The target is a response regulator from an Anaerolineae bacterium, possibly a single domain of it.

Target sequence: MRTYIVTDQPQLQSAIQFLLDHQPHFSVVDSIDQKNFILPQIEAAPPELILLDWDMLGQATIELLEMLSLLEEQPKVLVFSLRPEVERVALQAGANVFICKSDSPEKLVKVLRKLIEPEIQP

Starting nanobody, numbered sequentially along the chain: DVQLVESGGGLVQPGGSLRLSCAASESISDDDTMAWYRQGPGEQRELVAVIWGSGTPKYADSVKGRFTISRDNAKNMVYLLMSNLRPEDTAVYYCNRPLDGPWGQGTQVTVSS

Predicted complex (target, then binder):
């Protein structure tokens, strides 16, 4: 699953990168740390998964999720934040899953595996 | 800040057409994604159409086949051609650069029943 990491926190980007490098089925193919590069990069090389830092974009996260909903092949989106109260808003706006930044790395892996349930329920 | 000024709204009968214009106060990067939004009475603002930096357009399901977004980068203009208008298209229409920038005042489109 081709994965983008979108965060302006370099230590968090590195931690997520390291974690995903040790997981099958995920390949981090880009990391975006500036708001104005997000949409151009998504158009140029569409990902299958986006790990999206709400605390980087704030309310603009909702606009990004709405833009992604117009794609023919929509990426799956995991939103993460220090603020657990953001979960409801993120999911209502179209995020597939949410995780709090204070949650354990094992929880992130568990949530990510749910996104890639490769076999099909009819 | 880049300011975006919407124009071209008005009163139109069902089935009619309008062309909305969006003028930027400064140069917009050719790679910038631009979008039209609308907000009906008592409603949340919703995305209507987007044009990516490549020129590729995308539309909300509610307007697909009736609306056309386009851009003229040489003139710093974005357009929304609205056809076969319906009363539910009545709204204030806004042009914006997604993820960035303040909202303008918009342009009112009213489709009389």
């Amino acid at each position: 699953m081709r994965t983008y990491i979108v965060t302006d926190q370099p230590q968090l980007q590195s931690a997520i990168q390291f974690l995903l490098d040790h997981q099958p089925h995920f390949s981090v193919v880009d990391s975006i740390d500036q708001k104005n590069f997000i949409l151009p990069q998504i158009e140029a090389a569409p990902p299958e998964l986006i790990l999206l830092d709400w605390d980087m974009l704030g309310q603009a996260t909702i606009e990004l999720l709405e833009m992604l909903s117009l794609l023919e092949e929509q990426p799956k989106v995991l939103v993460f934040s220090l603020r657990p109260e953001v979960e409801r808003v993120a999911l209502q706006a179209g995020a597939n899953v949410f995780i709090c930044k204070s949650d354990s790395p094992e929880k992130l892996v568990k949530v990510l595996r749910k996104l890639i349930e490769p076999e099909i329920q009819p | 800040d880049v300011q975006l000024v919407e124009s071209g709204g008005g009163l139109v009968q069902p089935g009619g057409s309008l062309r909305l214009s969006c003028a930027a106060s400064e140069s917009i990067s050719d790679d910038d994604t631009m979008a039209w939004y609308r907000q009906g009475p008592g409603e949340q603002r919703e995305l209507v159409a987007v044009i990516w930096g490549s020129g590729t357009p995308k539309y909300a399901d509610s307007v697909k086949g009736r609306f056309t977004i386009s851009r003229d980068n040489a003139k710093n203009m974005v357009y929304l051609l609205m056809s076969n208008l319906r009363p539910e298209d009545t709204a204030v229409y806004y042009c914006n650069r997604p993820l960035d920038g303040p909202w303008g005042q918009g342009t009112q489109v009213t489709v009389s029943s």

All structures and binding outcomes here are computational estimates, and none has been measured.

For the first variant, W52Y with S54N in the binder's CDR2, the predicted outcome is a large loss of affinity. In the starting design, Trp52 rests against the target's Leu39, Glu43, Met67 and Leu71, and Ser54 hydrogen-bonds to Glu43. The variant has no reliable pose, and neither swap can be blamed individually. The starting design remains the incumbent, the best so far.

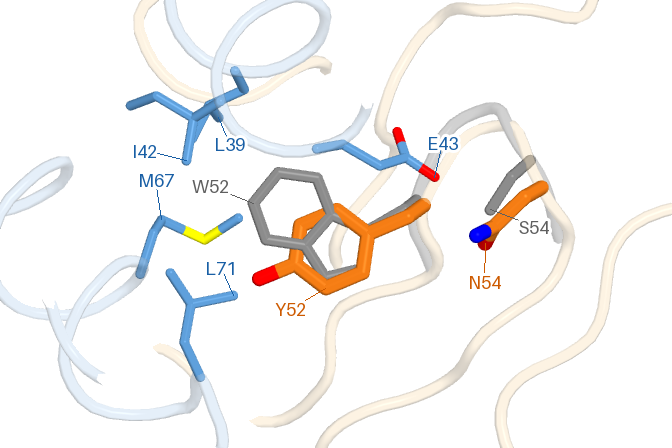
W52Y and S54N near target Leu39, Glu43 and Met67, with old side chains gray, new ones orange and target residues blue. Dashes in these pictures mark polar contacts in a single prediction; the text counts only contacts that most of the models share.

Modeled next is T56L in CDR2 with L99K in CDR3, a pair that appears to impair binding severely. Thr56 only grazes the target's Glu43. Leu99, however, nestles among target Lys35, Ile38, Leu39, Ala60, Glu63 and Leu64, and its backbone hydrogen-bonds to Lys35 and Glu63. No dependable pose emerges, plausibly because lysine brings a charge into a largely nonpolar pocket.

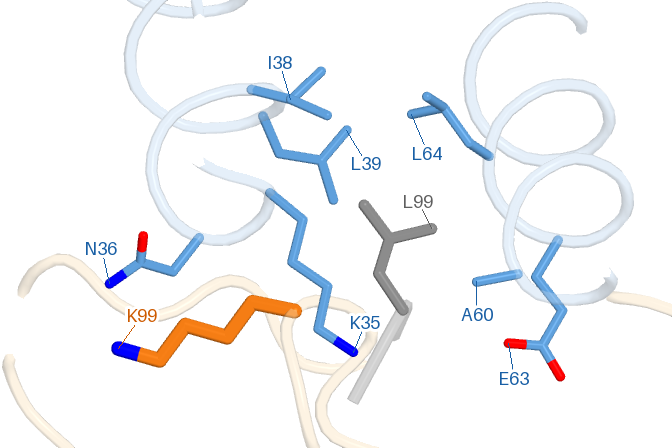
L99K among target Lys35, Ile38, Leu39, Ala60, Glu63 and Leu64.

Consider S54P with D100Y in CDR3, which is predicted to leave binding about the same. Pro54 gives up serine's hydrogen bonds to target Glu43. Tyr100 trades a salt bridge with target Lys35 for packing against Lys35 and Asn36 and a hydrogen bond to the Asn36 backbone. Binder Trp52 gains target Ile42, while binder Lys58 loses its salt bridge to target Glu72. Gains and losses may cancel, and the incumbent stays.

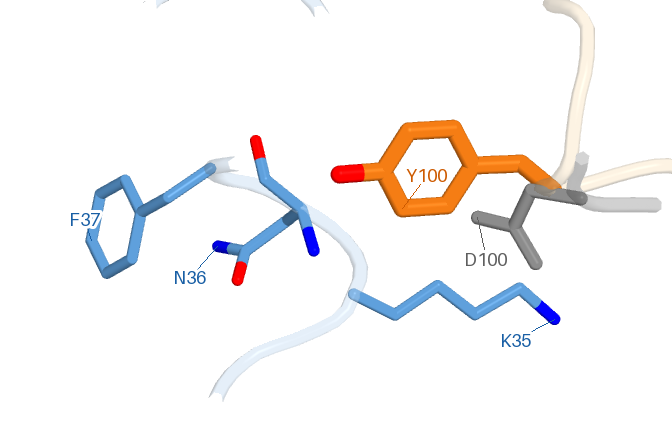
D100Y beside target Lys35, Asn36 and Phe37.

The W52H variant is expected to bind the target far worse, and it yields no trustworthy pose. Histidine is aromatic but smaller and more polar than tryptophan, so it probably covers the surface around the target's Leu39, Met67 and Leu71 poorly.

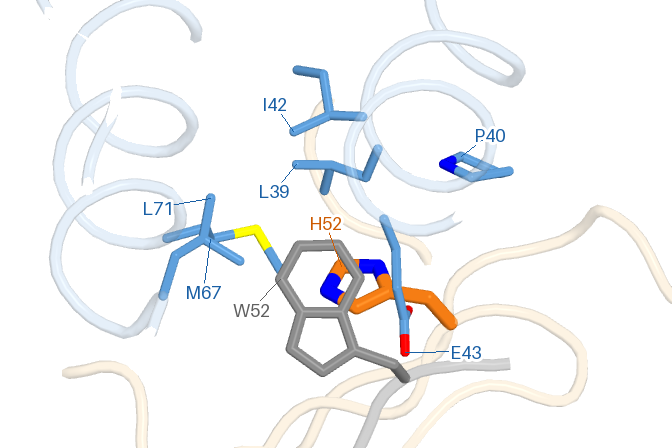
W52H facing target Leu39, Glu43, Met67 and Leu71.

The likely effect of T33D in CDR1 is that modeled binding gets weaker. Thr33 lies against the target's Leu39, which Asp33 hardly reaches. Replacing a methyl-bearing side chain with a carboxylate seems a poor match for this hydrophobic neighbor.

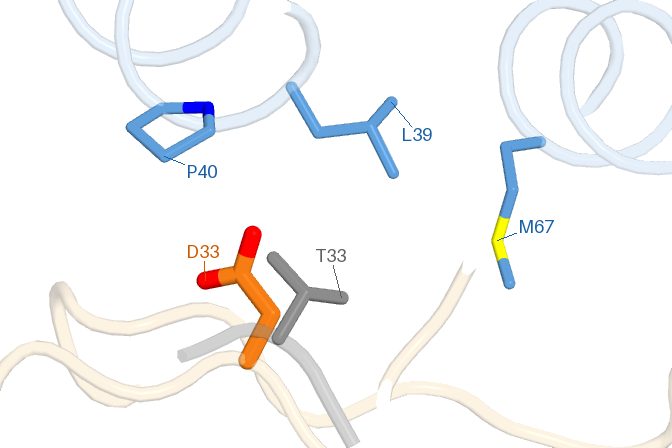
T33D next to target Leu39, Pro40 and Met67.

For L99K alone, the prediction is a large loss of affinity, with no credible pose. This swap is therefore sufficient for a loss like the one seen alongside T56L. The target pocket lined by Ile38, Leu39, Ala60 and Leu64 apparently does not accept lysine, even with Glu63 nearby.

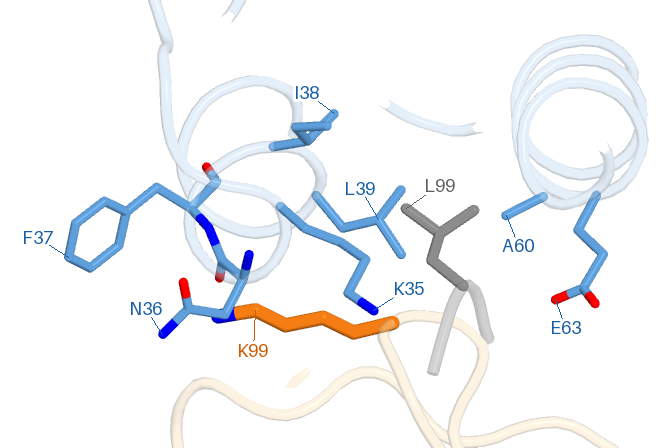
L99K laid onto the earlier design's pose, near target Lys35, Ile38, Leu39, Ala60 and Glu63.

When S54T is modeled, it appears to leave binding essentially unaffected. Threonine retains the hydroxyl and both the backbone and side-chain hydrogen bonds to target Glu43. It adds some packing against that residue without evident benefit, so serine stays.

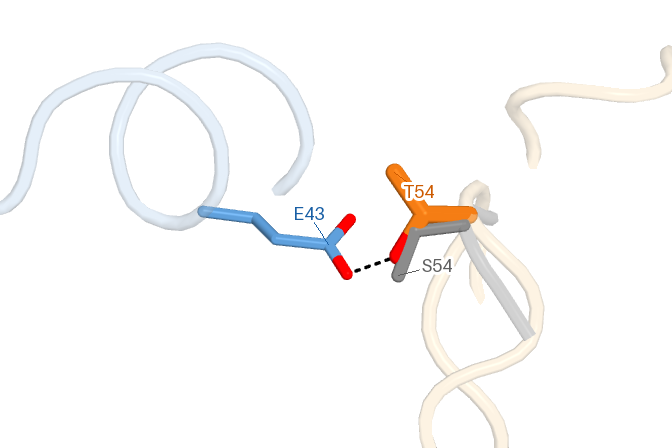
S54T beside target Glu43.

Consider N96H in CDR3, which is predicted to improve binding. Asn96 has no consistent contact with the target, whereas His96 hydrogen-bonds to its Glu63. The longer side chain presumably brings a donor within reach of the carboxylate. This variant becomes the incumbent, although its Asp100 now only brushes target Lys35 and Asn36.

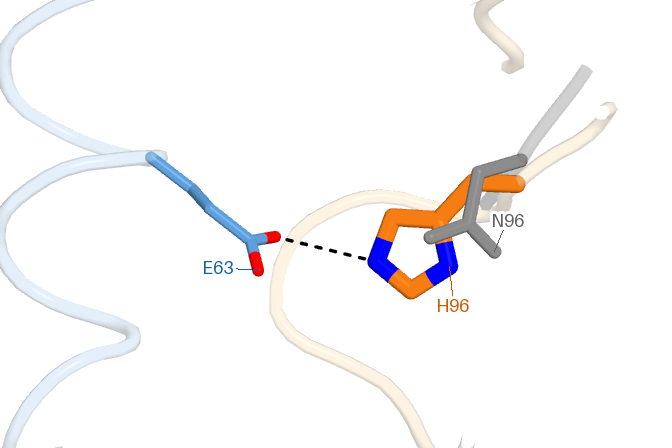
N96H beside target Glu63.

The variant combining L99E and D100Y probably binds far worse, by prediction. Glu99 keeps the backbone hydrogen bond to target Glu63 but no longer packs against Ile38 or Glu63. Tyr100 leans on target Asn36, and binder Trp52 loses target Met67. A carboxylate in a nonpolar pocket beside an acidic residue is the likelier culprit, though the swaps are not separated.

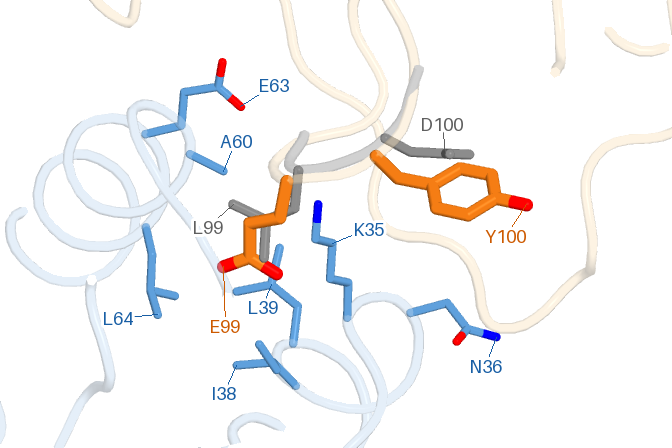
L99E and D100Y near target Lys35, Asn36, Leu39, Ala60, Glu63 and Leu64.

The likely effect of W52Y with D100Y is stronger predicted binding. Tyr52 keeps the target's Glu43 and Met67 but gives up Leu39 and Leu71. Tyr100 replaces a marginal contact with packing on target Lys35 and Asn36 and a hydrogen bond to the Asn36 backbone. Binder Thr56 gains a hydrogen bond to Glu43 as Ser54 loses its backbone bond there, and binder Leu99 exchanges target Ile38 for Lys35.

Both swaps enter the incumbent, and neither can be credited alone. The earlier loss with W52Y may thus reflect S54N or the different background.

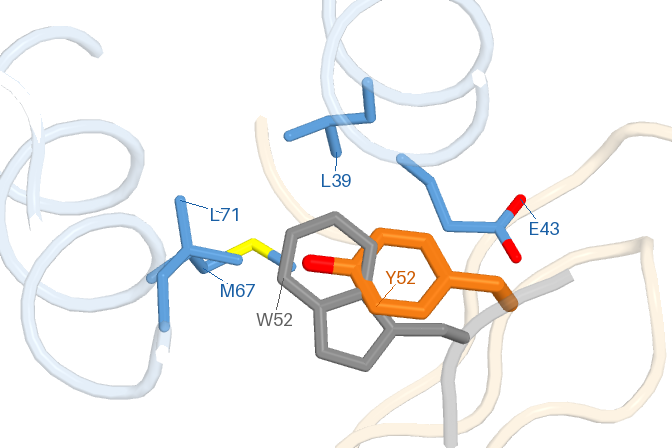
W52Y facing target Leu39, Glu43, Met67 and Leu71.

For T33V with L99G, the computed outcome is a large loss of affinity, and no convincing pose is found. Valine could in principle preserve threonine's contact with target Leu39. Glycine removes the side chain that sits against target Lys35, Leu39, Ala60 and Leu64, making it the more plausible cause.

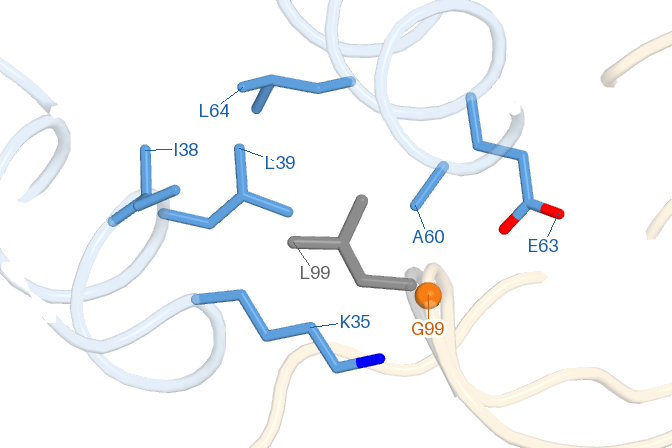
L99G among target Lys35, Leu39, Ala60 and Leu64.

Modeling S54H with L99S suggests severely impaired binding, again without a settled pose. Histidine replaces the hydroxyl that bonds to target Glu43, and serine is probably too small and polar for leucine's pocket. Their separate contributions are unknown.

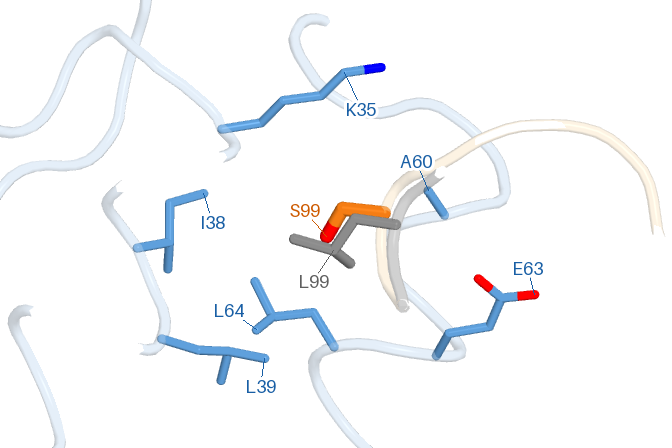
L99S near target Lys35, Ile38, Leu39, Ala60, Glu63 and Leu64.

Consider Y52R, which is predicted to worsen binding greatly. Arg52 forms a salt bridge with target Glu43 but abandons Met67. Binder Ser54 and Thr56 both lose their hydrogen bonds to Glu43, and binder Leu99 loses its packing on target Lys35. The charge pair seems a poor substitute for aromatic packing and the surrounding hydrogen bonds.

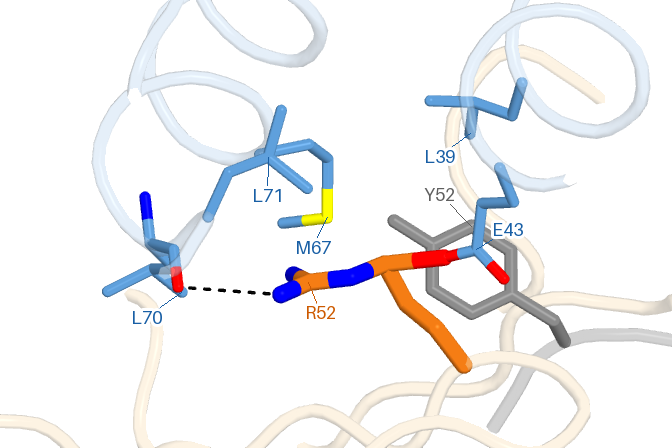
Y52R near target Leu39, Glu43 and Met67.

The P98L variant, altered in CDR3, is expected to bind better. Pro98 contacts only the target's Met67, while Leu98 spans Met67 and Leu39, probably filling out the hydrophobic center of the interface. Binder Val50, Tyr52 and Lys58 also gain packing on target Leu70, Leu39 and Leu71, respectively. Leu98 joins the incumbent.

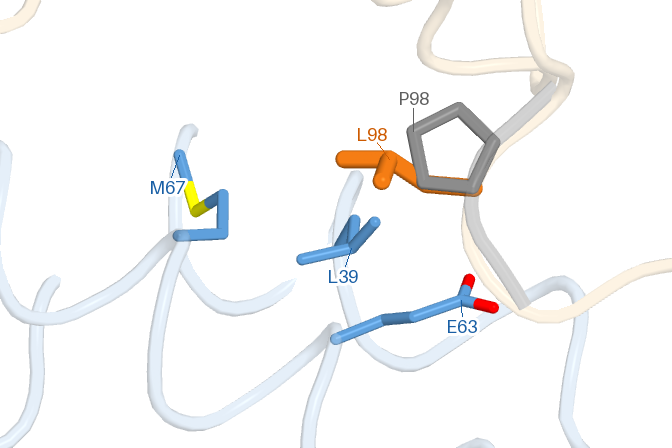
P98L near target Leu39, Glu63 and Met67.

The likely effect of Y52R with L99G is much weaker predicted binding, and the pose cannot be assigned reliably. The pair removes both the ring against target Leu39, Glu43 and Met67 and the leucine in the pocket. The newly added Leu98 evidently does not compensate.

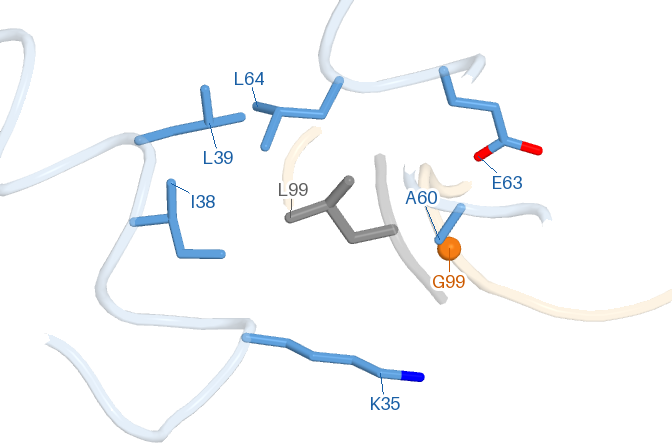
L99G beside target Lys35, Leu39, Ala60, Glu63 and Leu64.

For Y52N, the prediction is a loss of affinity. Asn52 hydrogen-bonds to target Glu43 but no longer reaches Leu39 or Met67, and binder Ser54 and Thr56 lose their bonds to Glu43. Binder Leu98 and Leu99 gain packing on target Glu63, apparently too little to compensate. As with arginine, polar pairing does not seem to replace a large aromatic ring.

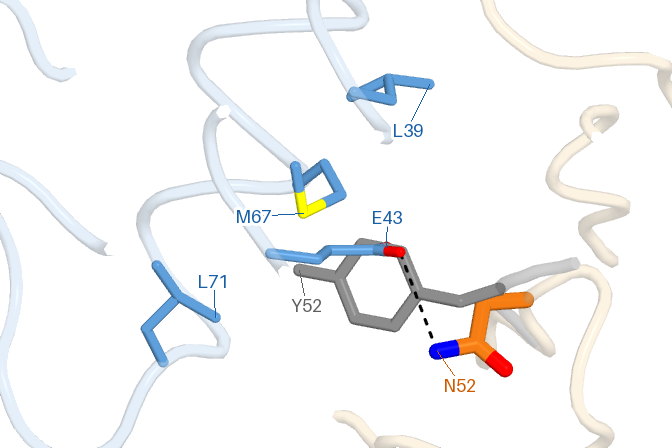
Y52N facing target Leu39, Glu43 and Met67.

In the model, L99W appears to impair binding severely. Trp99 adds packing on target Ile38 and Glu63 but loses the backbone hydrogen bond to Lys35. Neighboring Tyr100 loses its packing on target Lys35 and Asn36 and its bond to the Asn36 backbone, forming a different hydrogen bond to Asn36 instead. The bulky indole probably displaces the loop, suggesting that the pocket selects for size as well as hydrophobicity.

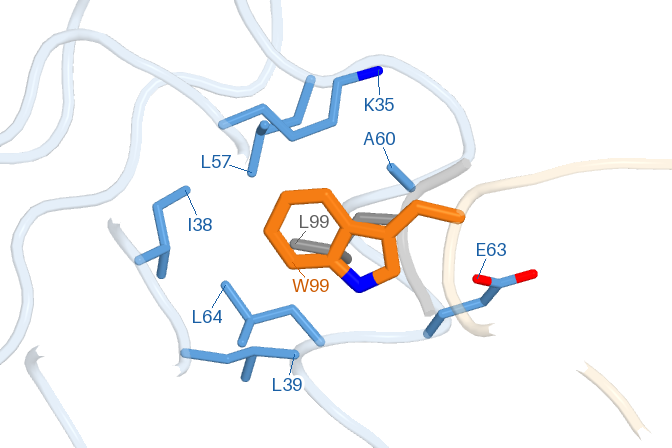
L99W among target Lys35, Ile38, Leu39, Leu57, Ala60, Glu63 and Leu64.

The best design overall carries W52Y, N96H, P98L and D100Y. It has a confidently modeled interface and is predicted to bind far better than the starting nanobody.

Final sequence: DVQLVESGGGLVQPGGSLRLSCAASESISDDDTMAWYRQGPGEQRELVAVIYGSGTPKYADSVKGRFTISRDNAKNMVYLLMSNLRPEDTAVYYCHRLLYGPWGQGTQVTVSS

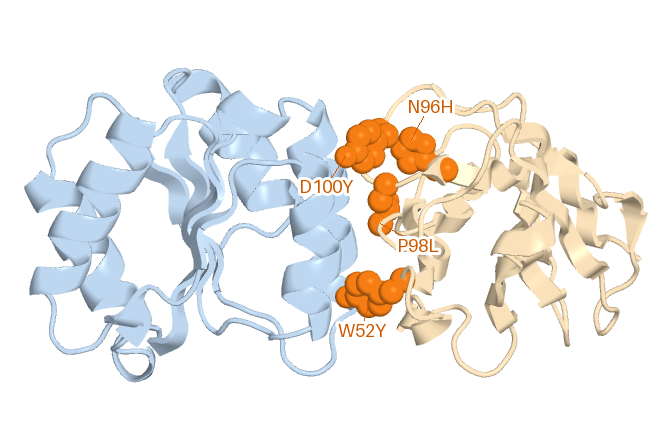
The final complex, with the target pale blue, the binder pale orange and side chains that differ from the start as orange spheres.

The predictions favor a binder that covers the target's hydrophobic helical surface with well-fitted side chains. Leucine at binder position 99 suits the pocket by target Leu39, Ala60 and Leu64, and every variant with a charged, smaller or bulkier residue there fares far worse. Target Leu39 and Met67 favor leucine over proline at 98 and a large aromatic, tyrosine or tryptophan, at 52. Binder Thr33, Leu47, Val50 and Lys58 extend the coverage from target Leu39 to Leu70 and Leu71.

Around this core, the models favor hydrogen-bond donors: histidine at 96 for target Glu63, and small hydroxyl residues at 54 and 56 for Glu43. Tyrosine at 100 fits against target Lys35 and Asn36, although its benefit is never isolated. The swaps to avoid are aspartate at 33, histidine, asparagine or arginine at 52, and any of the tested replacements for Leu99.